The starting design was an antibody Fv set against a LITAF domain-containing protein from Saprolegniaceae, with its heavy chain making most of the contact.

Target sequence: MYRNWTVFCNGCKTKLVDYGKRGSGTSSLVKLLPERILKSYFPPSAPMGTCPHCANVFARPMLYKGQPAWKLMTQKIFVKK

Starting design: VH: QVQLVQSGAEVKKPGSSVKVSCKASGGFYRAKSLSWVRQAPGQGLEWMGWIFPVIGLTNYAQKFQGRVIITADESSNTAYMELNSLKSEDTAVYYCAKYLVEEDDNGDPVVTFAFDIWGQGTMVTVSS VL: DIVLTQTPLSLPVSLGDQASISCRSSQSLVDSEGNNQLHWYLQKPGQSPKLLIYKASNRFSGVPDRFSGSGSGTDFTLKISRVEAEDLGVYFCSQGLSYKTITFGAGTKLELK

This is the structural model for those sequences.
Amino acid sequence: MYRNWTVFCNGCKTKLVDYGKRGSGTSSLVKLLPERILKSYFPPSAPMGTCPHCANVFARPMLYKGQPAWKLMTQKIFVKK
Amino acid sequence: QVQLVQSGAEVKKPGSSVKVSCKASGGFYRAKSLSWVRQAPGQGLEWMGWIFPVIGLTNYAQKFQGRVIITADESSNTAYMELNSLKSEDTAVYYCAKYLVEEDDNGDPVVTFAFDIWGQGTMVTVSS
Amino acid sequence: DIVLTQTPLSLPVSLGDQASISCRSSQSLVDSEGNNQLHWYLQKPGQSPKLLIYKASNRFSGVPDRFSGSGSGTDFTLKISRVEAEDLGVYFCSQGLSYKTITFGAGTKLELK
């Protein structure tokens, strides 16, 4: 089962990404995996992890089982279904 | 099912550039990650780099850093590989290929850097 | 870079023979999850490579069970229990331990005697 969640900047309320979340067991989103990012609202070349509108830092680079990912600072974002 | 369909063969002069396209077609597919791999006649396989198109993230093999540009047009599900300053040793078949994606126990996608779908290949010949 | 050395480079067989191909890595291919990131492909003349085995021993969908992969760390083997005509071609091992570099062995040509 596959859910489409929209991730927003908590500072300026702008959209950041649309993210595919699997299953219903997880109540919070803690990381972004590139394979689950369905849409990016970032300008071209803007780095993932900093809001391109207000510069709020909402995630840091990480590795997840050998692949690139971003660890979310969950207090810096909110999610809508 | 997803298919990777590449642009046609090209003949180029030394010093010029080539841009090869790779379109994902068949079934519903938004390009997630693609690699480019080349094979000179009678030779082995050589990885050139990859792209995650939705976020524009790229990584290039050191040998090609500064000469290769991998881009994507998400709206058309097409990736591109441009190789500049061509030499005769760049004569090769160029492939695009997709990584195997599985899920872990948490349902998270895990990429295995093994290529489960390959394009048909594009022959690029560099000669004077 | 991680170097993969395949042996033999040419393997002449008769149909029905068992065939064995070796791939040796200059470094351990065990990732942080304990998986061996070594993969095998077959390339037939005029065709793109096709995935046979991933993570040392997992048979890819549609690959006949006469193909098996084994090994760990630095030493890996692909076996074909009974070679058929459709198995002829060039076999490559590859490694993908890090997303930053992917390398291939030089290939092993499986051909009729």

Every structure and every change in binding described here was computed, not measured. Binder residues carry H: or L: for the heavy or light chain, target residues have no prefix, and numbering runs sequentially along each chain.

The long CDR-H3 loop met the target's basic residues with acidic ones: H:E103 paired with R22 and R36, H:D104 with K65, and H:D108 with K31. Both aspartates also hydrogen-bonded to Y64, while H:P109 nestled against L33, E35 and R36. CDR-H1 reached E35, and CDR-H2 laid hydrophobic side chains over P34, I37 and W70. From the light chain, L:E33 touched K65 and L:Y99 covered L63 and P68. Each round was judged against the parent sequence, meaning the best design up to that point.

Round 1 changed E to D at position H:103, shortening the side chain that lay along R22 and formed salt bridges with R22 and R36. The edit was computed to be neutral and was not kept. Aspartate held both salt bridges but gave up the close fit against R22, which suggests that the extra length mattered little.

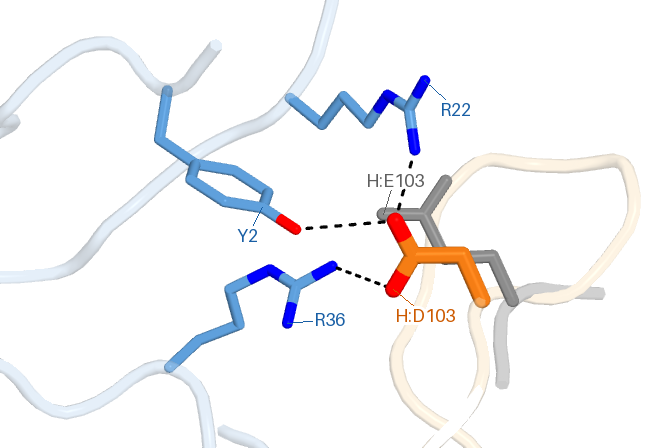
E to D at position H:103 near Y2, R22 and R36, with the old side chain in gray, the new one in orange and target residues in blue. Only one of the repeated predictions is pictured each time, with dashes for its possible hydrogen bonds; some don't hold up in repeat predictions, and the text doesn't count them.

Round 2 tried V to I at position H:101, where valine rested against E35. The computed effect was again neutral, and the parent sequence stood. Isoleucine touched the same residue, and H:F52 picked up P68. The added methyl group apparently found nothing new to grip.

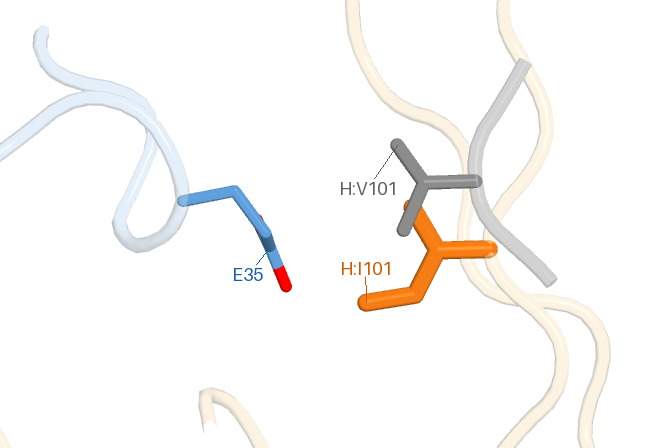
V to I at position H:101, beside target E35.

In round 3 the edit was F to W at position H:113, whose phenylalanine only grazed G66. This was computed to be favorable and entered the parent sequence. Tryptophan hydrogen-bonded to the G66 backbone, and H:F52 gained contact with P68. The indole NH, a donor that phenylalanine lacks, was the likely source of the gain.

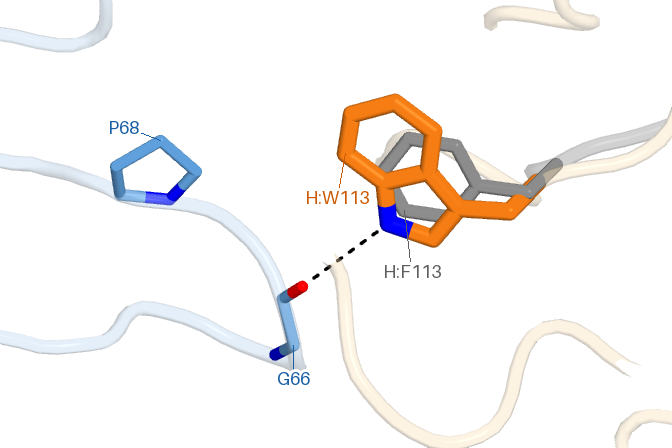
F to W at position H:113, with target G66 and P68.

Round 4 combined F to I at position H:52 with L to N at position H:57. The phenylalanine had covered P34, E35 and P68, and the leucine P68 and W70. The pair was computed to be unfavorable and was dropped. Isoleucine retained only P34, asparagine scarcely reached W70, and L:E33 left K65, although H:W113 settled against Q67 and P68. Thinner hydrophobic cover was a plausible cause, but the cost could not be divided between the edits.

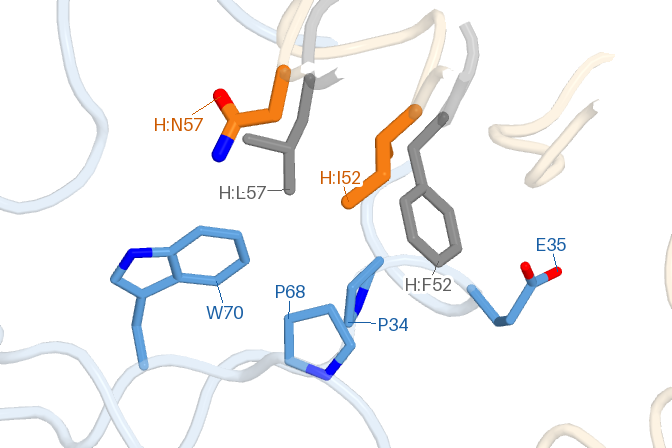
F to I at position H:52 and L to N at position H:57, with target P34, E35, P68 and W70.

Round 5 replaced that same leucine over P68 and W70 by itself, with L to S at position H:57. The result was computed to be unfavorable, so leucine stayed. Serine made no lasting contact, and nearby H:V54 lost K39 while H:I55 lost I37. A small polar group was probably a poor partner for the proline and tryptophan rings.

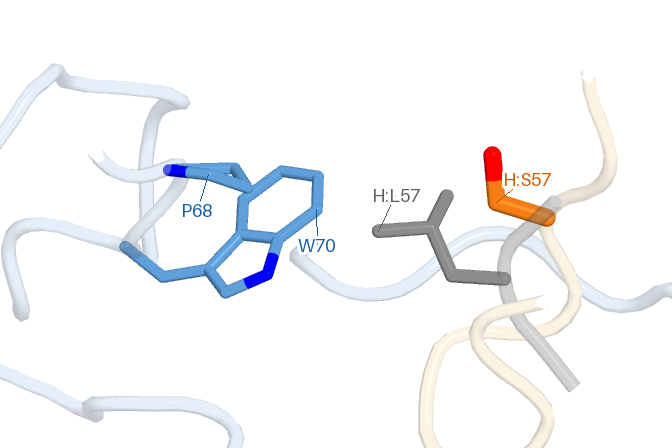
L to S at position H:57, next to target P68 and W70.

Round 6 turned to Y to S at position H:29, a CDR-H1 residue with no stable hold on the target. It was computed to be favorable and was carried forward. Serine did not engage the target either. Elsewhere, H:D108 gained a salt bridge to R36, H:D104 closed in on K65 and H:V111 on E35, while H:E103 lost its bonds to Y2 and R36 and H:F52 left P68. Any benefit seemed indirect, and the contacts did not clearly explain it.

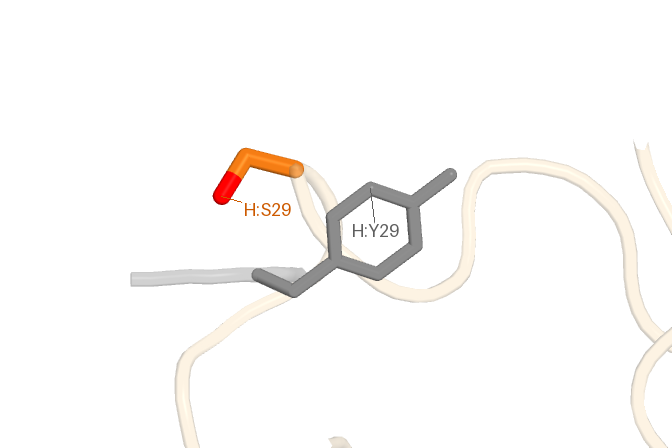
Y to S at position H:29, with the old binder laid onto the new pose and no target residue near enough to draw.

Round 7 tested W to Q at position H:113, where tryptophan now leaned on Q67 as well as bonding to the G66 backbone. The change was computed to be unfavorable and was discarded. Glutamine found no steady partner. H:L57 lost P68, H:V110 lost K65, and L:Y99 traded L63 for Q67. Glutamine can also donate a hydrogen bond, so the large, rigid ring probably mattered for holding the donor in place.

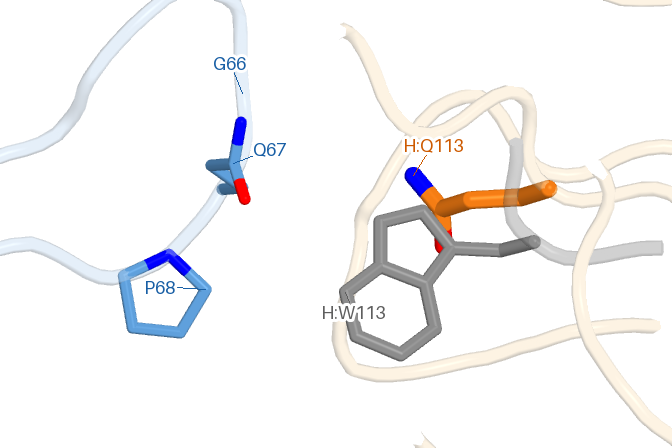
W to Q at position H:113, with target G66, Q67 and P68.

Round 8 brought F to Y at position H:52, V to F at position H:111 and Y to S at position L:99. The old residues had touched P34, E35, and the L63 and P68 patch, respectively. Together the edits were computed to be unfavorable, and none was kept. H:Y52 added P68 and H:F111 added Q67, while L:S99 exchanged the hydrophobic patch for a hydrogen bond to the G66 backbone. H:S33 lost its hydrogen bond to E35, and packing around K65 loosened. Those losses may have outweighed the new contacts.

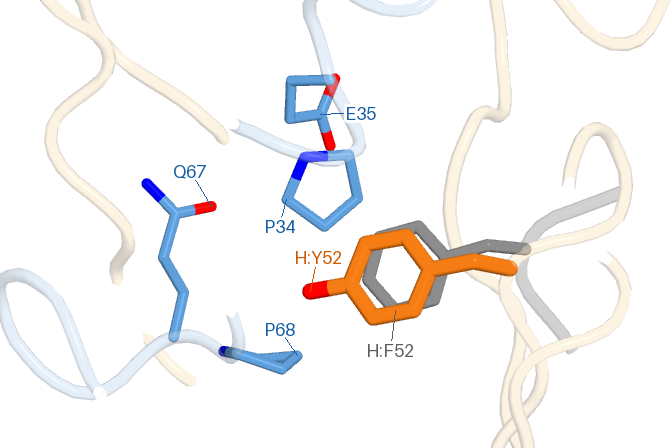
F to Y at position H:52, with target P34, E35, Q67 and P68.

Round 9 paired D to E at position H:104 with D to I at position H:108. Both aspartates had hydrogen-bonded to Y64, with the first also holding K65 and the second K31, R36 and L33. The variant was computed to be strongly unfavorable and was set aside. Glutamate preserved the K65 salt bridge, but isoleucine merely rested on R36. The bonds to Y64 vanished, as did the one from H:S33 to E35. Breaking up this polar network was the likely cost.

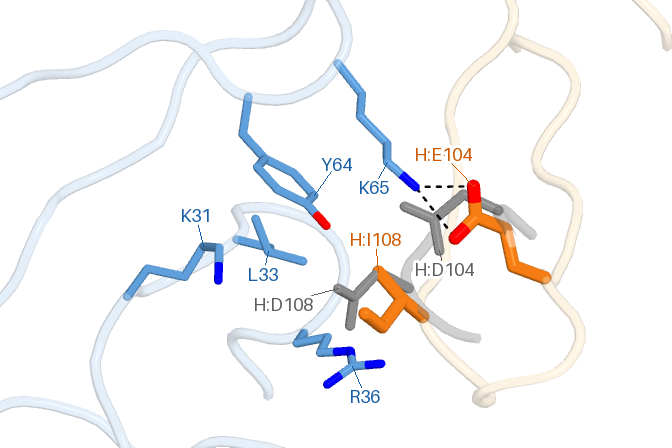
D to I at position H:108 and D to E at position H:104, among target K31, L33, R36, Y64 and K65.

Round 10 made K to R at position H:32, Y to L at position H:99 and G to D at position H:107. The lysine had lain against E35 and bonded to its backbone, the tyrosine had no regular contact, and the glycine's backbone had bonded to R36. Computed to be favorable, this set became the parent sequence. Arginine stayed on E35 but bonded to the I37 backbone, leucine remained off the target, and aspartate kept the backbone bond to R36. H:F52 also regained E35. Arginine's reach or the extra negative charge near a basic surface could have helped, though neither was tested alone.

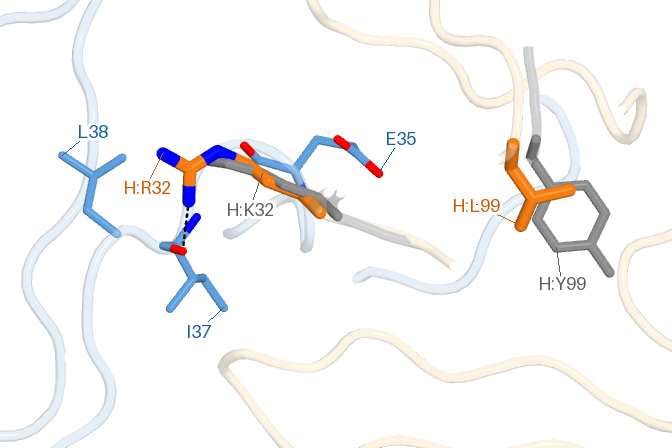
K to R at position H:32 and Y to L at position H:99, with target E35, I37 and L38.

Round 11 removed a side chain that made no persistent contact, through R to G at position H:30. The outcome was computed to be neutral, leaving the parent sequence unchanged. Glycine was equally uninvolved, and R36 switched its salt bridge from H:D108 to H:E103, apparently an even trade.

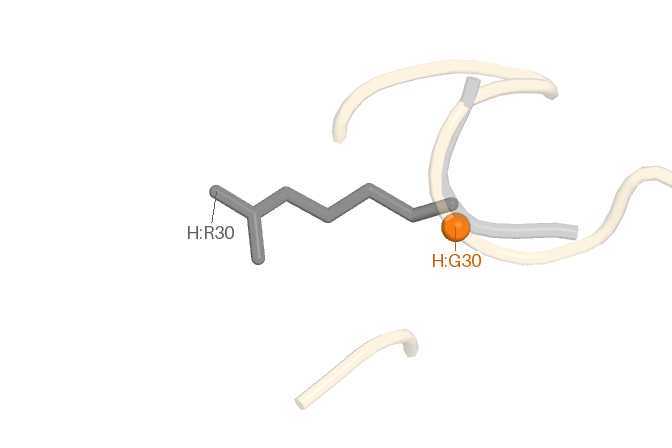
R to G at position H:30, with no target residue close enough to show.

Round 12 introduced D to P at position H:104 and V to P at position H:110. Both old residues had contacted K65, the aspartate through a salt bridge alongside its hydrogen bond to Y64. This was computed to be highly unfavorable and went no further. H:P104 only brushed R22, H:P110 had no stable contact, and H:R32 and H:S33 let go of E35. Proline restricts the backbone, so the edits may have distorted the loop as well as removing a charge.

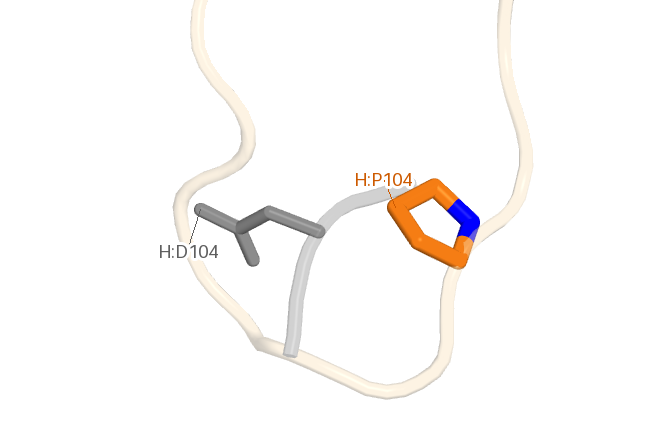
D to P at position H:104, with the old binder laid onto the new pose and no target residue within drawing range.

Round 13 joined I to V at position H:55 with T to I at position H:112. The isoleucine had touched P34, I37 and W70, whereas the threonine had no consistent partner on the target. The pair was computed to be favorable and was adopted. Valine kept I37 and W70 but not P34, H:I112 made no steady contact, and the R36 salt bridge moved from H:D108 to H:E103. The same switch had accompanied a neutral result in round 11, so the contacts left this gain unexplained.

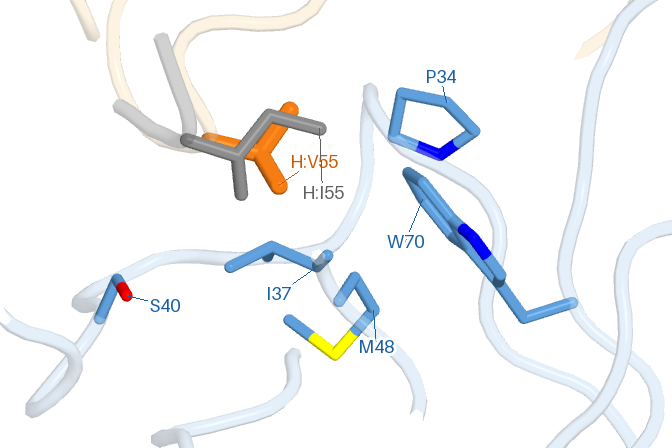
I to V at position H:55, with target P34, I37, S40, M48 and W70.

Round 14 comprised D to E at position H:108, V to R at position H:111 and Y to S at position L:99. The aspartate had engaged K31, L33 and Y64, the valine Q67, and the tyrosine L63 and P68. The computed effect was strongly unfavorable, and the parent sequence was retained. Arginine gained a salt bridge to E35 and a bond to the P68 backbone, but glutamate and serine only skimmed the target. Hydrogen bonds from H:S33 to E35 and H:P109 to Q67 also disappeared. Charge alone may not have been enough at H:108, although the other edits clouded that reading.

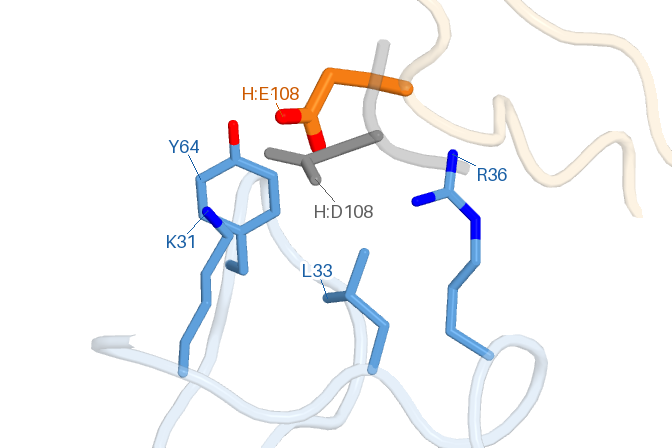
D to E at position H:108, with target K31, L33, R36 and Y64.

Round 15 tried S to R at position H:29, where serine sat clear of the target. It was computed to be neutral, and serine remained. Arginine formed no lasting contact either, so the earlier gain here may have owed more to removing tyrosine than to adding serine.

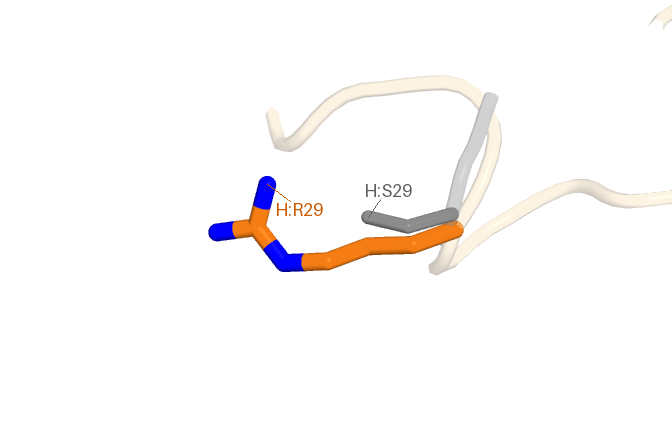
S to R at position H:29, with no target residue near enough to appear.

Round 16 made V to F at position H:54, N to E at position H:106 and Y to K at position L:99. The valine had fitted against I37 and K39, the asparagine had lightly touched Y64, and the tyrosine had covered L63 and P68. The combination was computed to be very unfavorable and was rejected. The pose shifted, putting H:F54 on P34 and leaving H:E106 and L:K99 with only glancing contact at R22 and L63. CDR-H1 lost its hold on E35. Extra bulk at H:54 or the missing light-chain ring could have moved the binder.

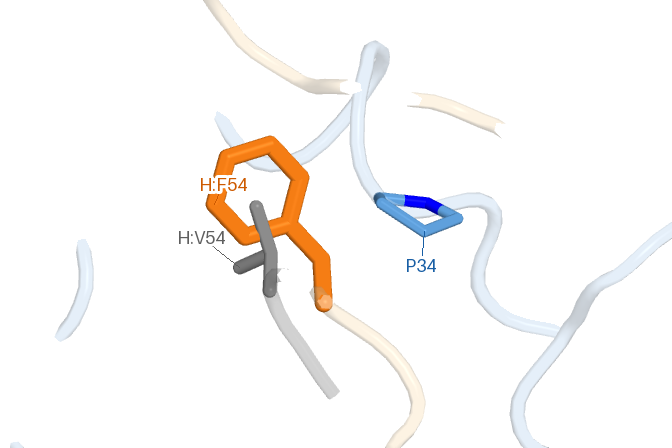
V to F at position H:54 near target P34, with the old binder laid onto the new pose.

Round 17 repeated L to S at position H:57 in the newer parent sequence, where leucine still lay over P68 and W70. Once more it was computed to be unfavorable and was not kept. Serine hardly reached W70, and H:F52 moved from E35 to P68. The repeat strengthened the inference that this patch needed a nonpolar side chain.

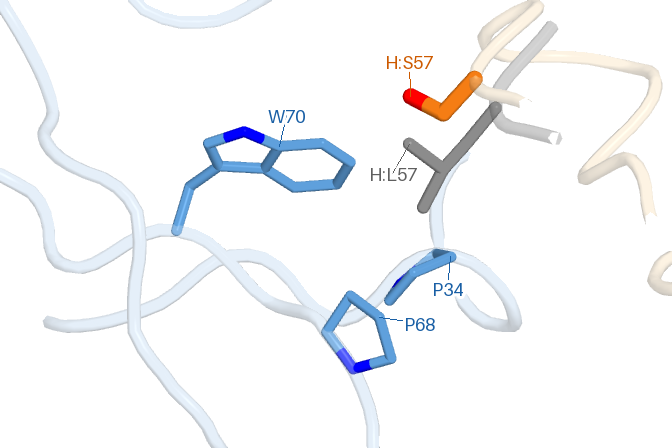
L to S at position H:57, with target P34, P68 and W70.

Round 18 combined R to I at position H:32, F to L at position H:52 and P to K at position H:109. All three old residues had touched E35. The phenylalanine also met P34, and the proline met L33 and R36 while bonding to Q67 through its backbone. The set was computed to be strongly unfavorable and was dropped. The variant could not be placed reliably on the target, so its contacts were unknown. A lysine near R36 might have been repelled, but that remained a guess.

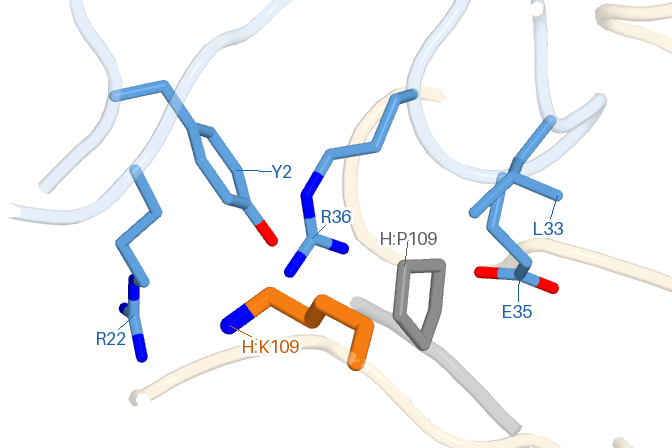
P to K at position H:109, with the variant laid onto the earlier design's pose beside target Y2, R22, L33, E35 and R36.

The best design overall was the one from round 13: VH: QVQLVQSGAEVKKPGSSVKVSCKASGGFSRARSLSWVRQAPGQGLEWMGWIFPVVGLTNYAQKFQGRVIITADESSNTAYMELNSLKSEDTAVYYCAKLLVEEDDNDDPVVIWAFDIWGQGTMVTVSS VL: DIVLTQTPLSLPVSLGDQASISCRSSQSLVDSEGNNQLHWYLQKPGQSPKLLIYKASNRFSGVPDRFSGSGSGTDFTLKISRVEAEDLGVYFCSQGLSYKTITFGAGTKLELK

It carried Y to S at position H:29, K to R at H:32, I to V at H:55, Y to L at H:99, G to D at H:107, T to I at H:112 and F to W at H:113. It was computed to be far more favorable than the start, and its interface was predicted with confidence.

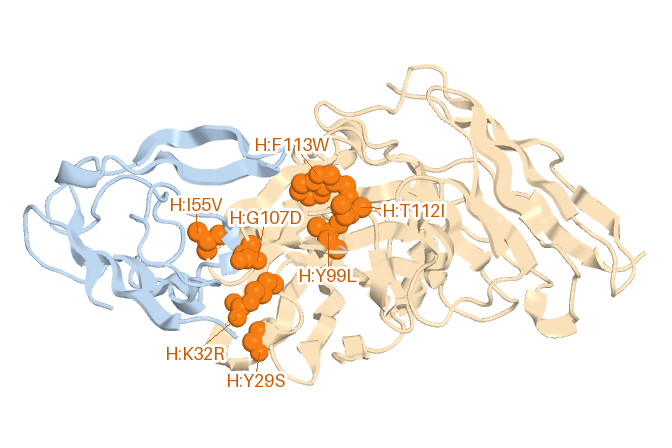
The whole final complex, with the target in pale blue, the binder in pale orange and side chains that differ from the start as orange spheres.

For this target, the predictions favored an acidic CDR-H3 facing R22, K31, R36 and K65. Either acid served at H:103, whereas the best designs kept aspartate at H:104 and H:108, where it also bonded to Y64. The clearest single-edit evidence supported tryptophan at H:113, beside G66 to P68, and leucine at H:57, over P68 and W70. Grouped edits pointed less firmly to aromatic rings at H:52 and L:99, compact hydrophobic residues at H:54, H:55 and H:111, proline at H:109, and arginine at H:32 with aspartate at H:107.

The predictions went against small polar residues on the hydrophobic patch, and against combinations that replaced the Y64-bonding aspartates or added prolines to CDR-H3. Variants that lost the hydrogen bond from H:S33 to E35 consistently fared poorly, and new contacts elsewhere did not make up for disturbing this core.